Scientist: The target is a thioredoxin family protein from Actinotalea fermentans. Where does this 76-residue minibinder sit on it?

Target: MGSDGRVVLYVRAGCHLCATGREVVAGVTEELGVPFNEVDIDVSPSTRSLFGELVPAVTVDGVLVDHWRIDPMRLRRALAGSA

Starting binder: SNELANMTPEEIEEYYDIIERLIDKFARRVHNGEVDPGKPEGLSYENIMDGIEKLRRAHPEKGDELERKLRRKLAQ

In silico complex, binder last:
Amino acid sequence: MGSDGRVVLYVRAGCHLCATGREVVAGVTEELGVPFNEVDIDVSPSTRSLFGELVPAVTVDGVLVDHWRIDPMRLRRALAGSA
Amino acid sequence: SNELANMTPEEIEEYYDIIERLIDKFARRVHNGEVDPGKPEGLSYENIMDGIEKLRRAHPEKGDELERKLRRKLAQ
Repeated sequence: MGSDGRVVLYVRAGCHLCATGREVVAGVTEELGVPFNEVDIDVSPSTRSLFGELVPAVTVDGVLVDHWRIDPMRLRRALAGSA
Repeated sequence: SNELANMTPEEIEEYYDIIERLIDKFARRVHNGEVDPGKPEGLSYENIMDGIEKLRRAHPEKGDELERKLRRKLAQ
């Protein structure tokens, strides 16, 4: 219910863009002083179905903010807009 | 945060190849009646176009190529 879980980064093993996406999300969330969670989409069939072609994907409060090459400004806007 | 504008030629080619394969997959799903192109669930027209627009910022001609491919594939 707190700040934990607001930002979720969805990834999978073998995903070429995921390391860069993680760097962007980690950088923005560290800058803003909030945590993020990382979810391997292959742990559940429903998550795989929703995000399998979109990894890396980042959501804020359950809403997809960006995918593939994640734009740090979009993530900043999503987090600032909820304050 | 100029990371989208700072892609190397190799990163541009990798990103292009990923989107190109997903365009083919999406078009097959649409033609098989598995996806309504106006109602995104998972891979969608909107998130493919968003990916194309990011590529276009880094390499306008390759972005245009992928958009043309997407439109051609959906029209078939």

Colleague: On a patch combining the target's hydrophobic Leu17, Leu54 and Trp68 with its charged Glu53, Asp66, Arg69 and Arg74. All structures and outcomes here are computed predictions, untested by experiment. Each step edits the best design so far, called the reference.

Scientist: How do Leu4Trp, Tyr15Glu and Lys25His alter recognition of the target?

Colleague: Predicted recognition worsens greatly. In the reference, binder Leu4 and Tyr15 lie against target Arg69, and binder Lys25 pairs with target Glu53. The variant cannot be placed reliably, and no single edit can be blamed.

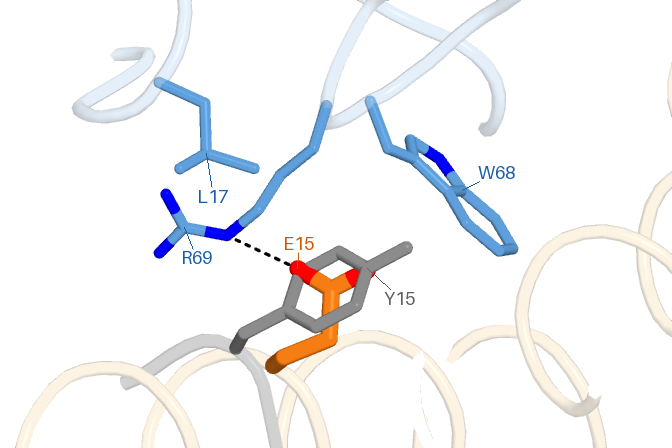
Tyr15Glu, with the old side chain gray, the new one orange, and target Leu17, Trp68 and Arg69 blue. In every panel, a dashed line is a polar contact in that particular model; the text counts only contacts that most of the models share.

Scientist: Do Ile18Met, Leu43Tyr and Asn47His make the binder less effective?

Colleague: Yes, far less, by prediction. The original residues touch target Leu17, Trp68 and His67, respectively. Larger replacements may fit badly, but the variant's position is too uncertain to tell.

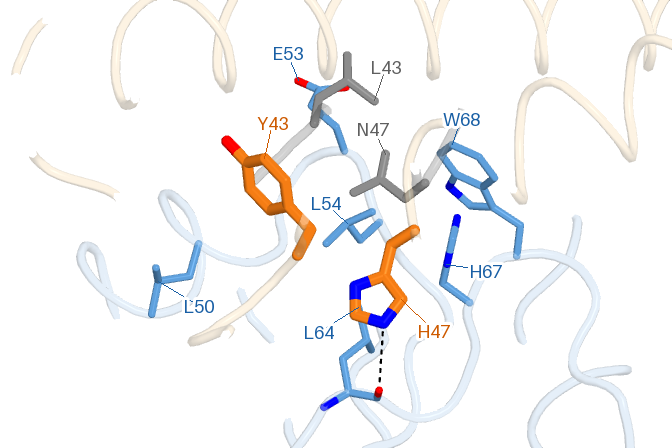
Asn47His and Leu43Tyr with target Glu53, Leu54, His67 and Trp68.

Scientist: How does Glu13Arg with Gly42Val compare with the reference?

Colleague: It is expected to underperform badly. Binder Glu13 has no stable contact, and Gly42, in a binder loop, only grazes target Leu50 and Leu54. No dependable complex emerges, and those sparse contacts don't explain why.

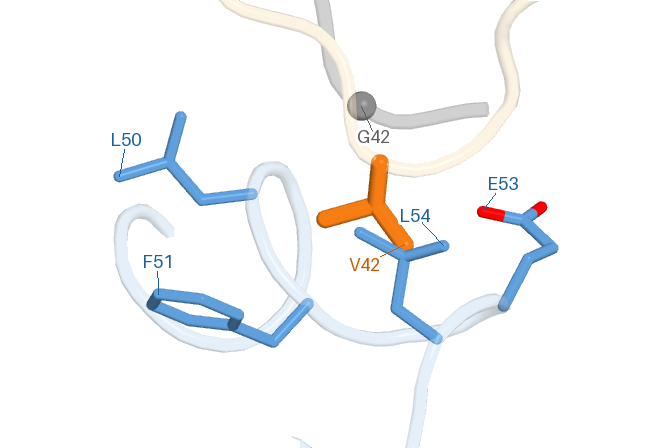
Gly42Val, laid onto the reference pose, with target Leu50, Phe51 and Leu54.

Scientist: I'm considering ordering Ile18Met with Arg29Asn. Better or worse?

Colleague: Worse; predicted binding drops. In the binder's first helix, Ile18 meets target Leu17, and Arg29 forms a salt bridge with target Glu53. Neutral asparagine cannot keep that bridge, though the uncertain docking leaves the cause open.

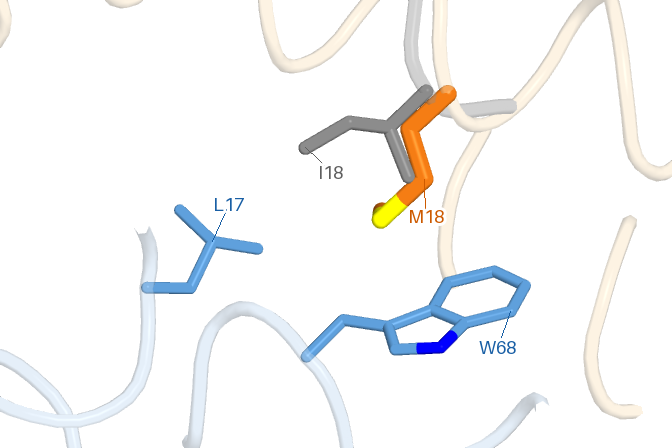
Ile18Met with target Leu17 and Trp68.

Scientist: Do Glu3Leu, Met7Trp and Gly51Val push affinity up or down?

Colleague: Far down, in the prediction. Binder Met7 rests on target Arg69, while binder Glu3 skims target Pro72 and binder Gly51 skims target His67 and Trp68. Added bulk might crowd these spots, but the variant has no clear placement.

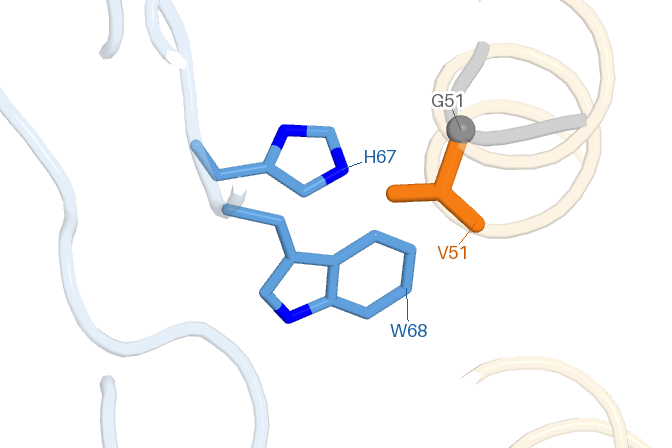
Gly51Val, laid onto the reference pose, with target His67 and Trp68.

Scientist: Does Asp50Trp retain less affinity?

Colleague: Yes, much less is predicted. Asp50, in the binder's second helix, touches target His67 and pairs with target Arg74, despite the target's like-charged Asp66 nearby. Tryptophan leaves no convincing pose, suggesting that the charge or small size matters.

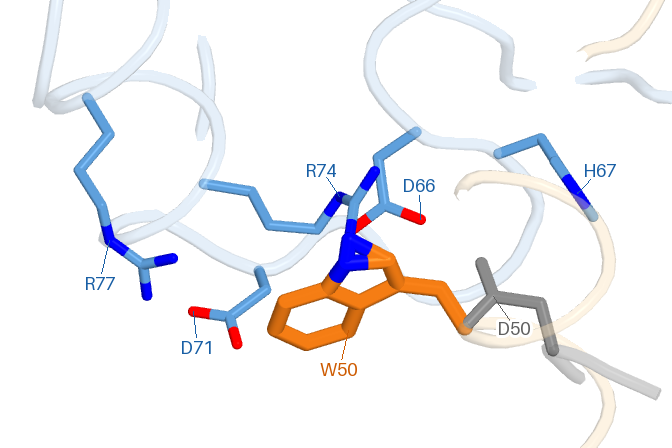
Asp50Trp with target Asp66, His67 and Arg74.

Scientist: Still from the starting design, what do Ile18Gln and Leu22Asn do to recognition?

Colleague: Predicted recognition improves greatly, making this the reference. Binder Gln18 keeps the contact with target Leu17. Binder Asn22 lies against target Glu53 and Trp68, as leucine does, and adds a hydrogen bond to that glutamate's backbone. Binder Leu43 gains a backbone hydrogen bond with target Leu50, though binder Lys25 loses its salt bridge. Polar groups may suit this charged edge, but the edits aren't separated.

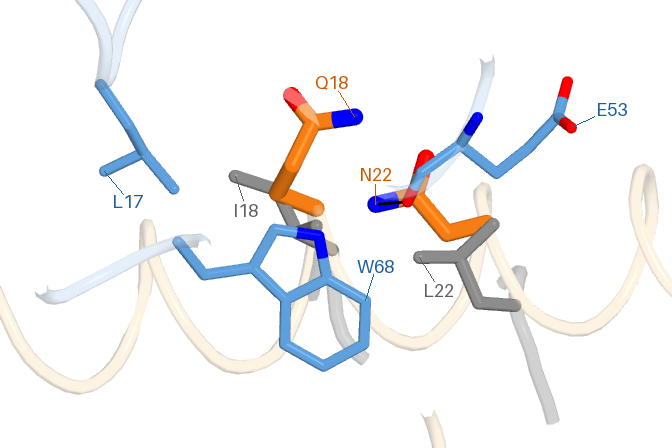
Leu22Asn and Ile18Gln with target Leu17, Glu53 and Trp68.

Scientist: Does Asn22Ala render the binder less effective?

Colleague: No, it is modelled as more effective and becomes the reference. Alanine gives up target Glu53 but still touches target Trp68, while binder Gln18 now hydrogen-bonds to that glutamate's side chain and backbone. A small residue may let its neighbour one turn away reach in. The gain comes despite losing binder Arg29's salt bridge and binder Leu43's backbone bond.

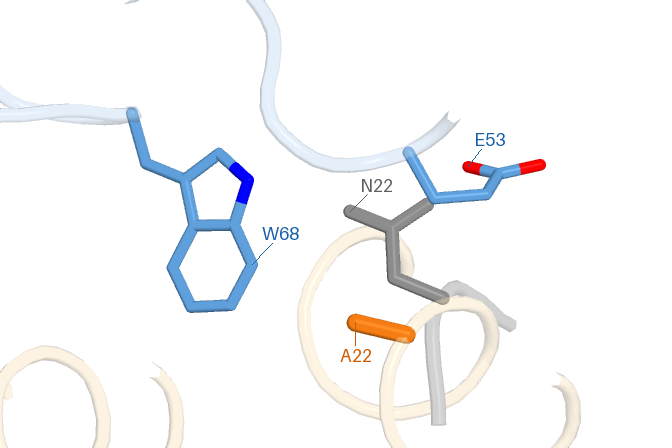
Asn22Ala with target Glu53 and Trp68.

Scientist: Evaluate Glu3Asp with Glu41Asp.

Colleague: It probably matches the reference, which stays. Both loop residues shorten but keep their charge. Binder Asp3 no longer sits by the like-charged target Asp71, and binder residue 41 only brushes target Leu50 either way.

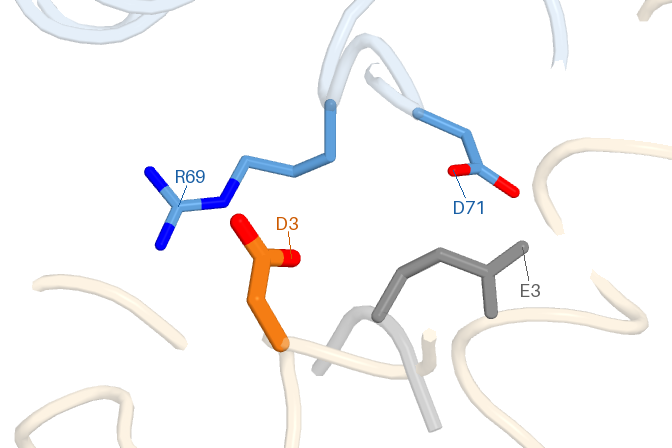
Glu3Asp with target Arg69 and Asp71.

Scientist: Would Glu3Asp with Gly42Pro be a better or worse order?

Colleague: Neither; predicted binding is about the same, so it isn't kept. Binder Asp3 gains a backbone hydrogen bond to target Arg69 but stays near target Asp71. Binder Pro42 settles against target Phe51. The extra contacts bring no clear benefit here.

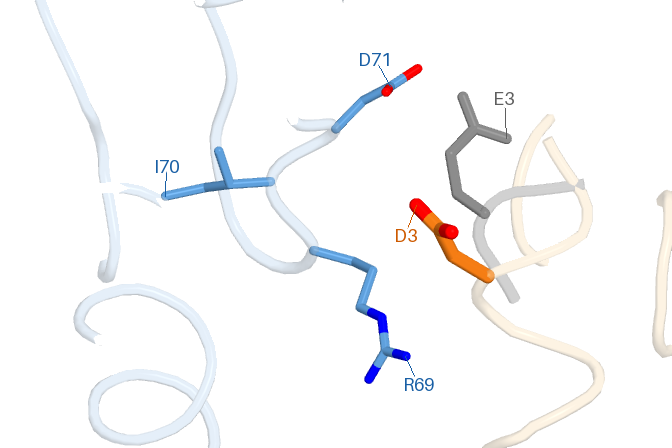
Glu3Asp with target Arg69, Ile70 and Asp71.

Scientist: Which way do Tyr15Met and Phe26Tyr move affinity?

Colleague: Neither way, it seems from the prediction, so the reference stands. Binder Met15 keeps tyrosine's contacts with target Trp68 and Arg69 and adds target Leu17; binder residue 26 has no lasting contact in either form. Binder Glu11 gains a salt bridge to target Arg69, perhaps offset by binder Gln18 losing its bonds to target Glu53.

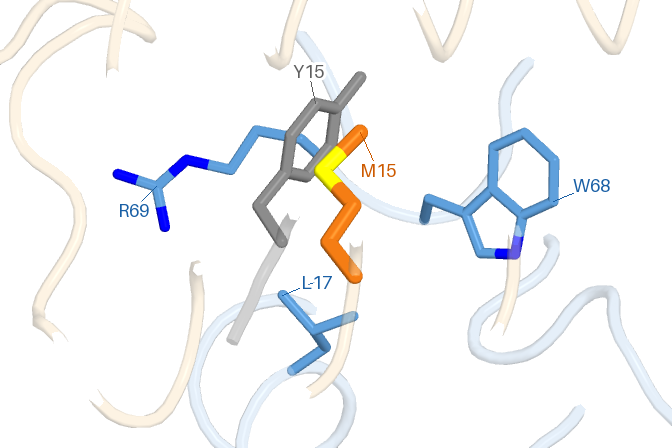
Tyr15Met with target Leu17, Trp68 and Arg69.

Scientist: Does the Glu3Asp, Tyr15Met and Gln18Met variant retain less affinity?

Colleague: Yes, it is predicted to retain less. Binder Asp3 hardly reaches target Arg69, and binder Met15 keeps tyrosine's partners. Binder Met18 nestles against target Leu17, Val55 and Trp68, but lacks glutamine's hydrogen bonds to target Glu53. Losing that amide is a plausible cause, though not isolated.

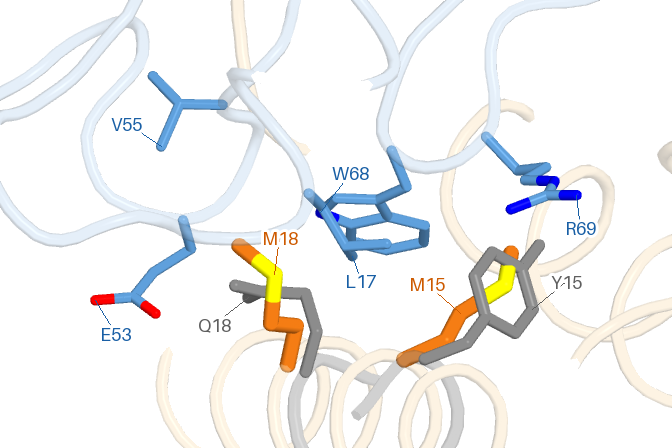
Gln18Met and Tyr15Met with target Leu17, Glu53, Val55 and Trp68.

Scientist: How do Glu3Asn, Tyr15Met and Lys54Trp change recognition?

Colleague: Modelled recognition worsens. Lys54, in the binder's second helix, forms a salt bridge with target Asp66 and hydrogen-bonds to target Arg69's backbone. Tryptophan merely leans on that arginine, and the binder shifts. Those losses may outweigh binder Asn3's new backbone bond to the same arginine and binder Met15's contact with target Leu17.

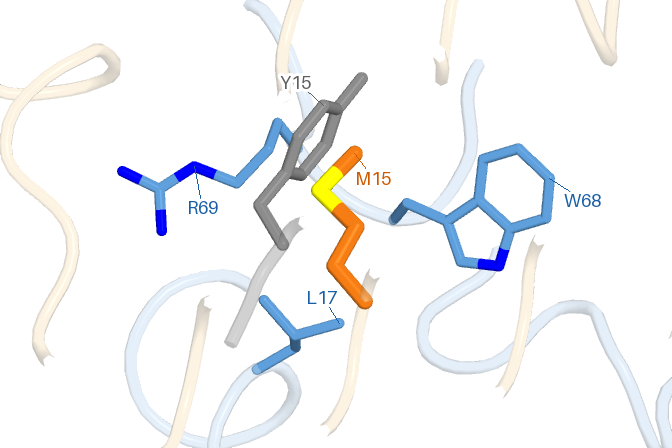
Tyr15Met with target Leu17, Trp68 and Arg69.

Scientist: Do Glu3Met and Arg29Met make binding less effective?

Colleague: No, it is predicted to be about as effective, and the reference stays. Binder Met3 replaces a like-charge encounter with packing along target Arg69, Ile70 and Asp71. Binder Met29 loses only a glancing touch on target Ser49. Neither position seems decisive here.

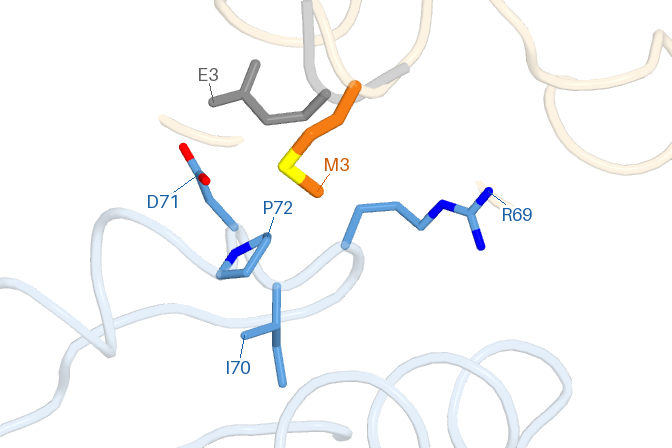
Glu3Met with target Arg69, Ile70 and Asp71.

Scientist: How does Leu43Tyr alone measure up?

Colleague: It probably falls far below the reference. The binder's loop leucine sits against target Glu53 and Leu54. Tyrosine adds a hydrogen bond to the glutamate's backbone but loses the leucine contact, suggesting that a snug aliphatic fit matters more.

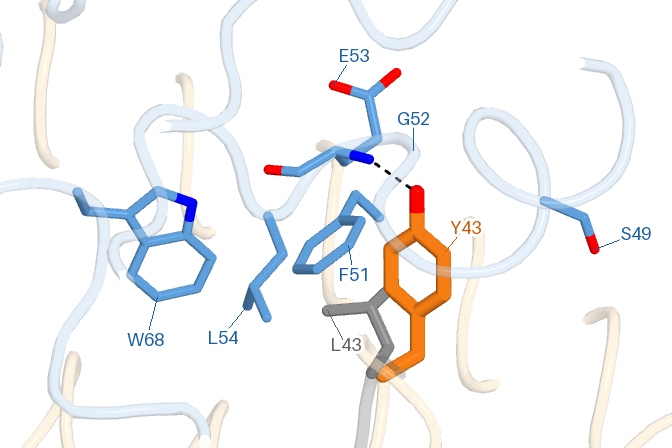
Leu43Tyr with target Glu53, Leu54 and Trp68.

Scientist: If I order Glu3Asp, Tyr15Met and Gly42Pro together, is binding better or worse?

Colleague: Better; predicted binding improves, and all three are kept. Binder Met15 adds target Leu17 to its partners, binder Pro42 meets target Phe51, and binder Asp3 just grazes target Arg69. Binder Glu11 gains bonds to target Thr20 and Arg69, while binder Gln18 loses those to target Glu53. Each edit also appears in variants without a gain, so the benefit may depend on combining them.

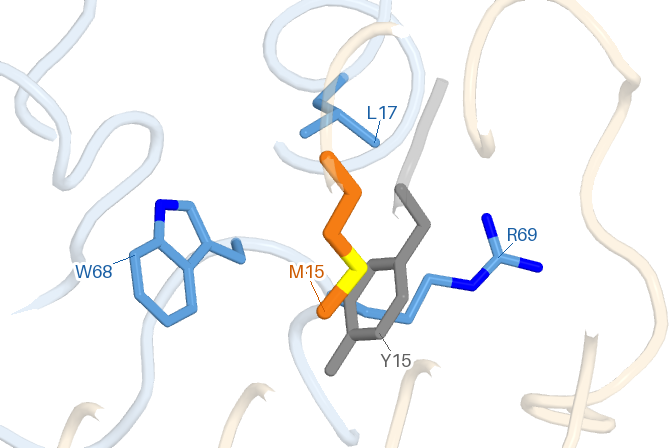
Tyr15Met with target Leu17, Trp68 and Arg69.

Scientist: Which design is best overall?

Colleague: That one, predicted to bind far better than the start. It carries Glu3Asp, Tyr15Met, Ile18Gln, Leu22Ala and Gly42Pro: SNDLANMTPEEIEEMYDQIERAIDKFARRVHNGEVDPGKPEPLSYENIMDGIEKLRRAHPEKGDELERKLRRKLAQ

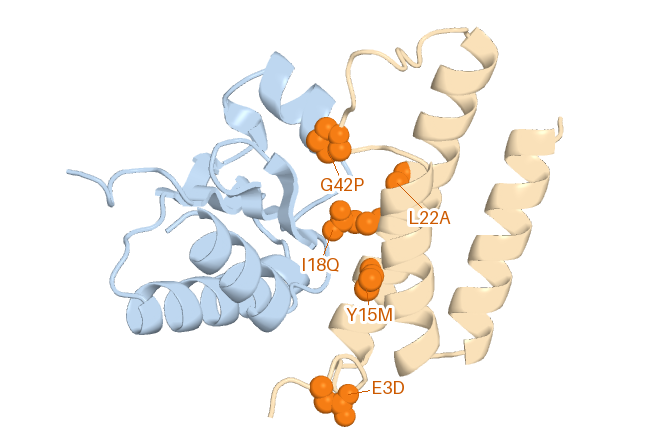
The final complex, with the target pale blue, the binder pale orange and side chains that differ from the start as orange spheres.

Scientist: So what does this target want from a binder?

Colleague: The predictions favor a first helix that covers target Trp68 with nonpolar Met15, Ile19 and a small Ala22. Beside them they favor polar Gln18, which ends up hydrogen-bonded to target Trp68 and the backbone of target Val55. Around that core, binder Glu11, Glu14 and Arg21 engage target Arg69, His16 and Glu53, respectively.

In the binder's loop, they favor aliphatic Leu43 against target Leu54 and, in combination, Pro42 against target Phe51. In its second helix, they favor complementary charges: Asp50 for target Arg74 and Lys54 for target Asp66. They argue against large aromatics at binder positions 43 and 50, probably also 54, and against trading binder Gln18's hydrogen bonds for packing alone.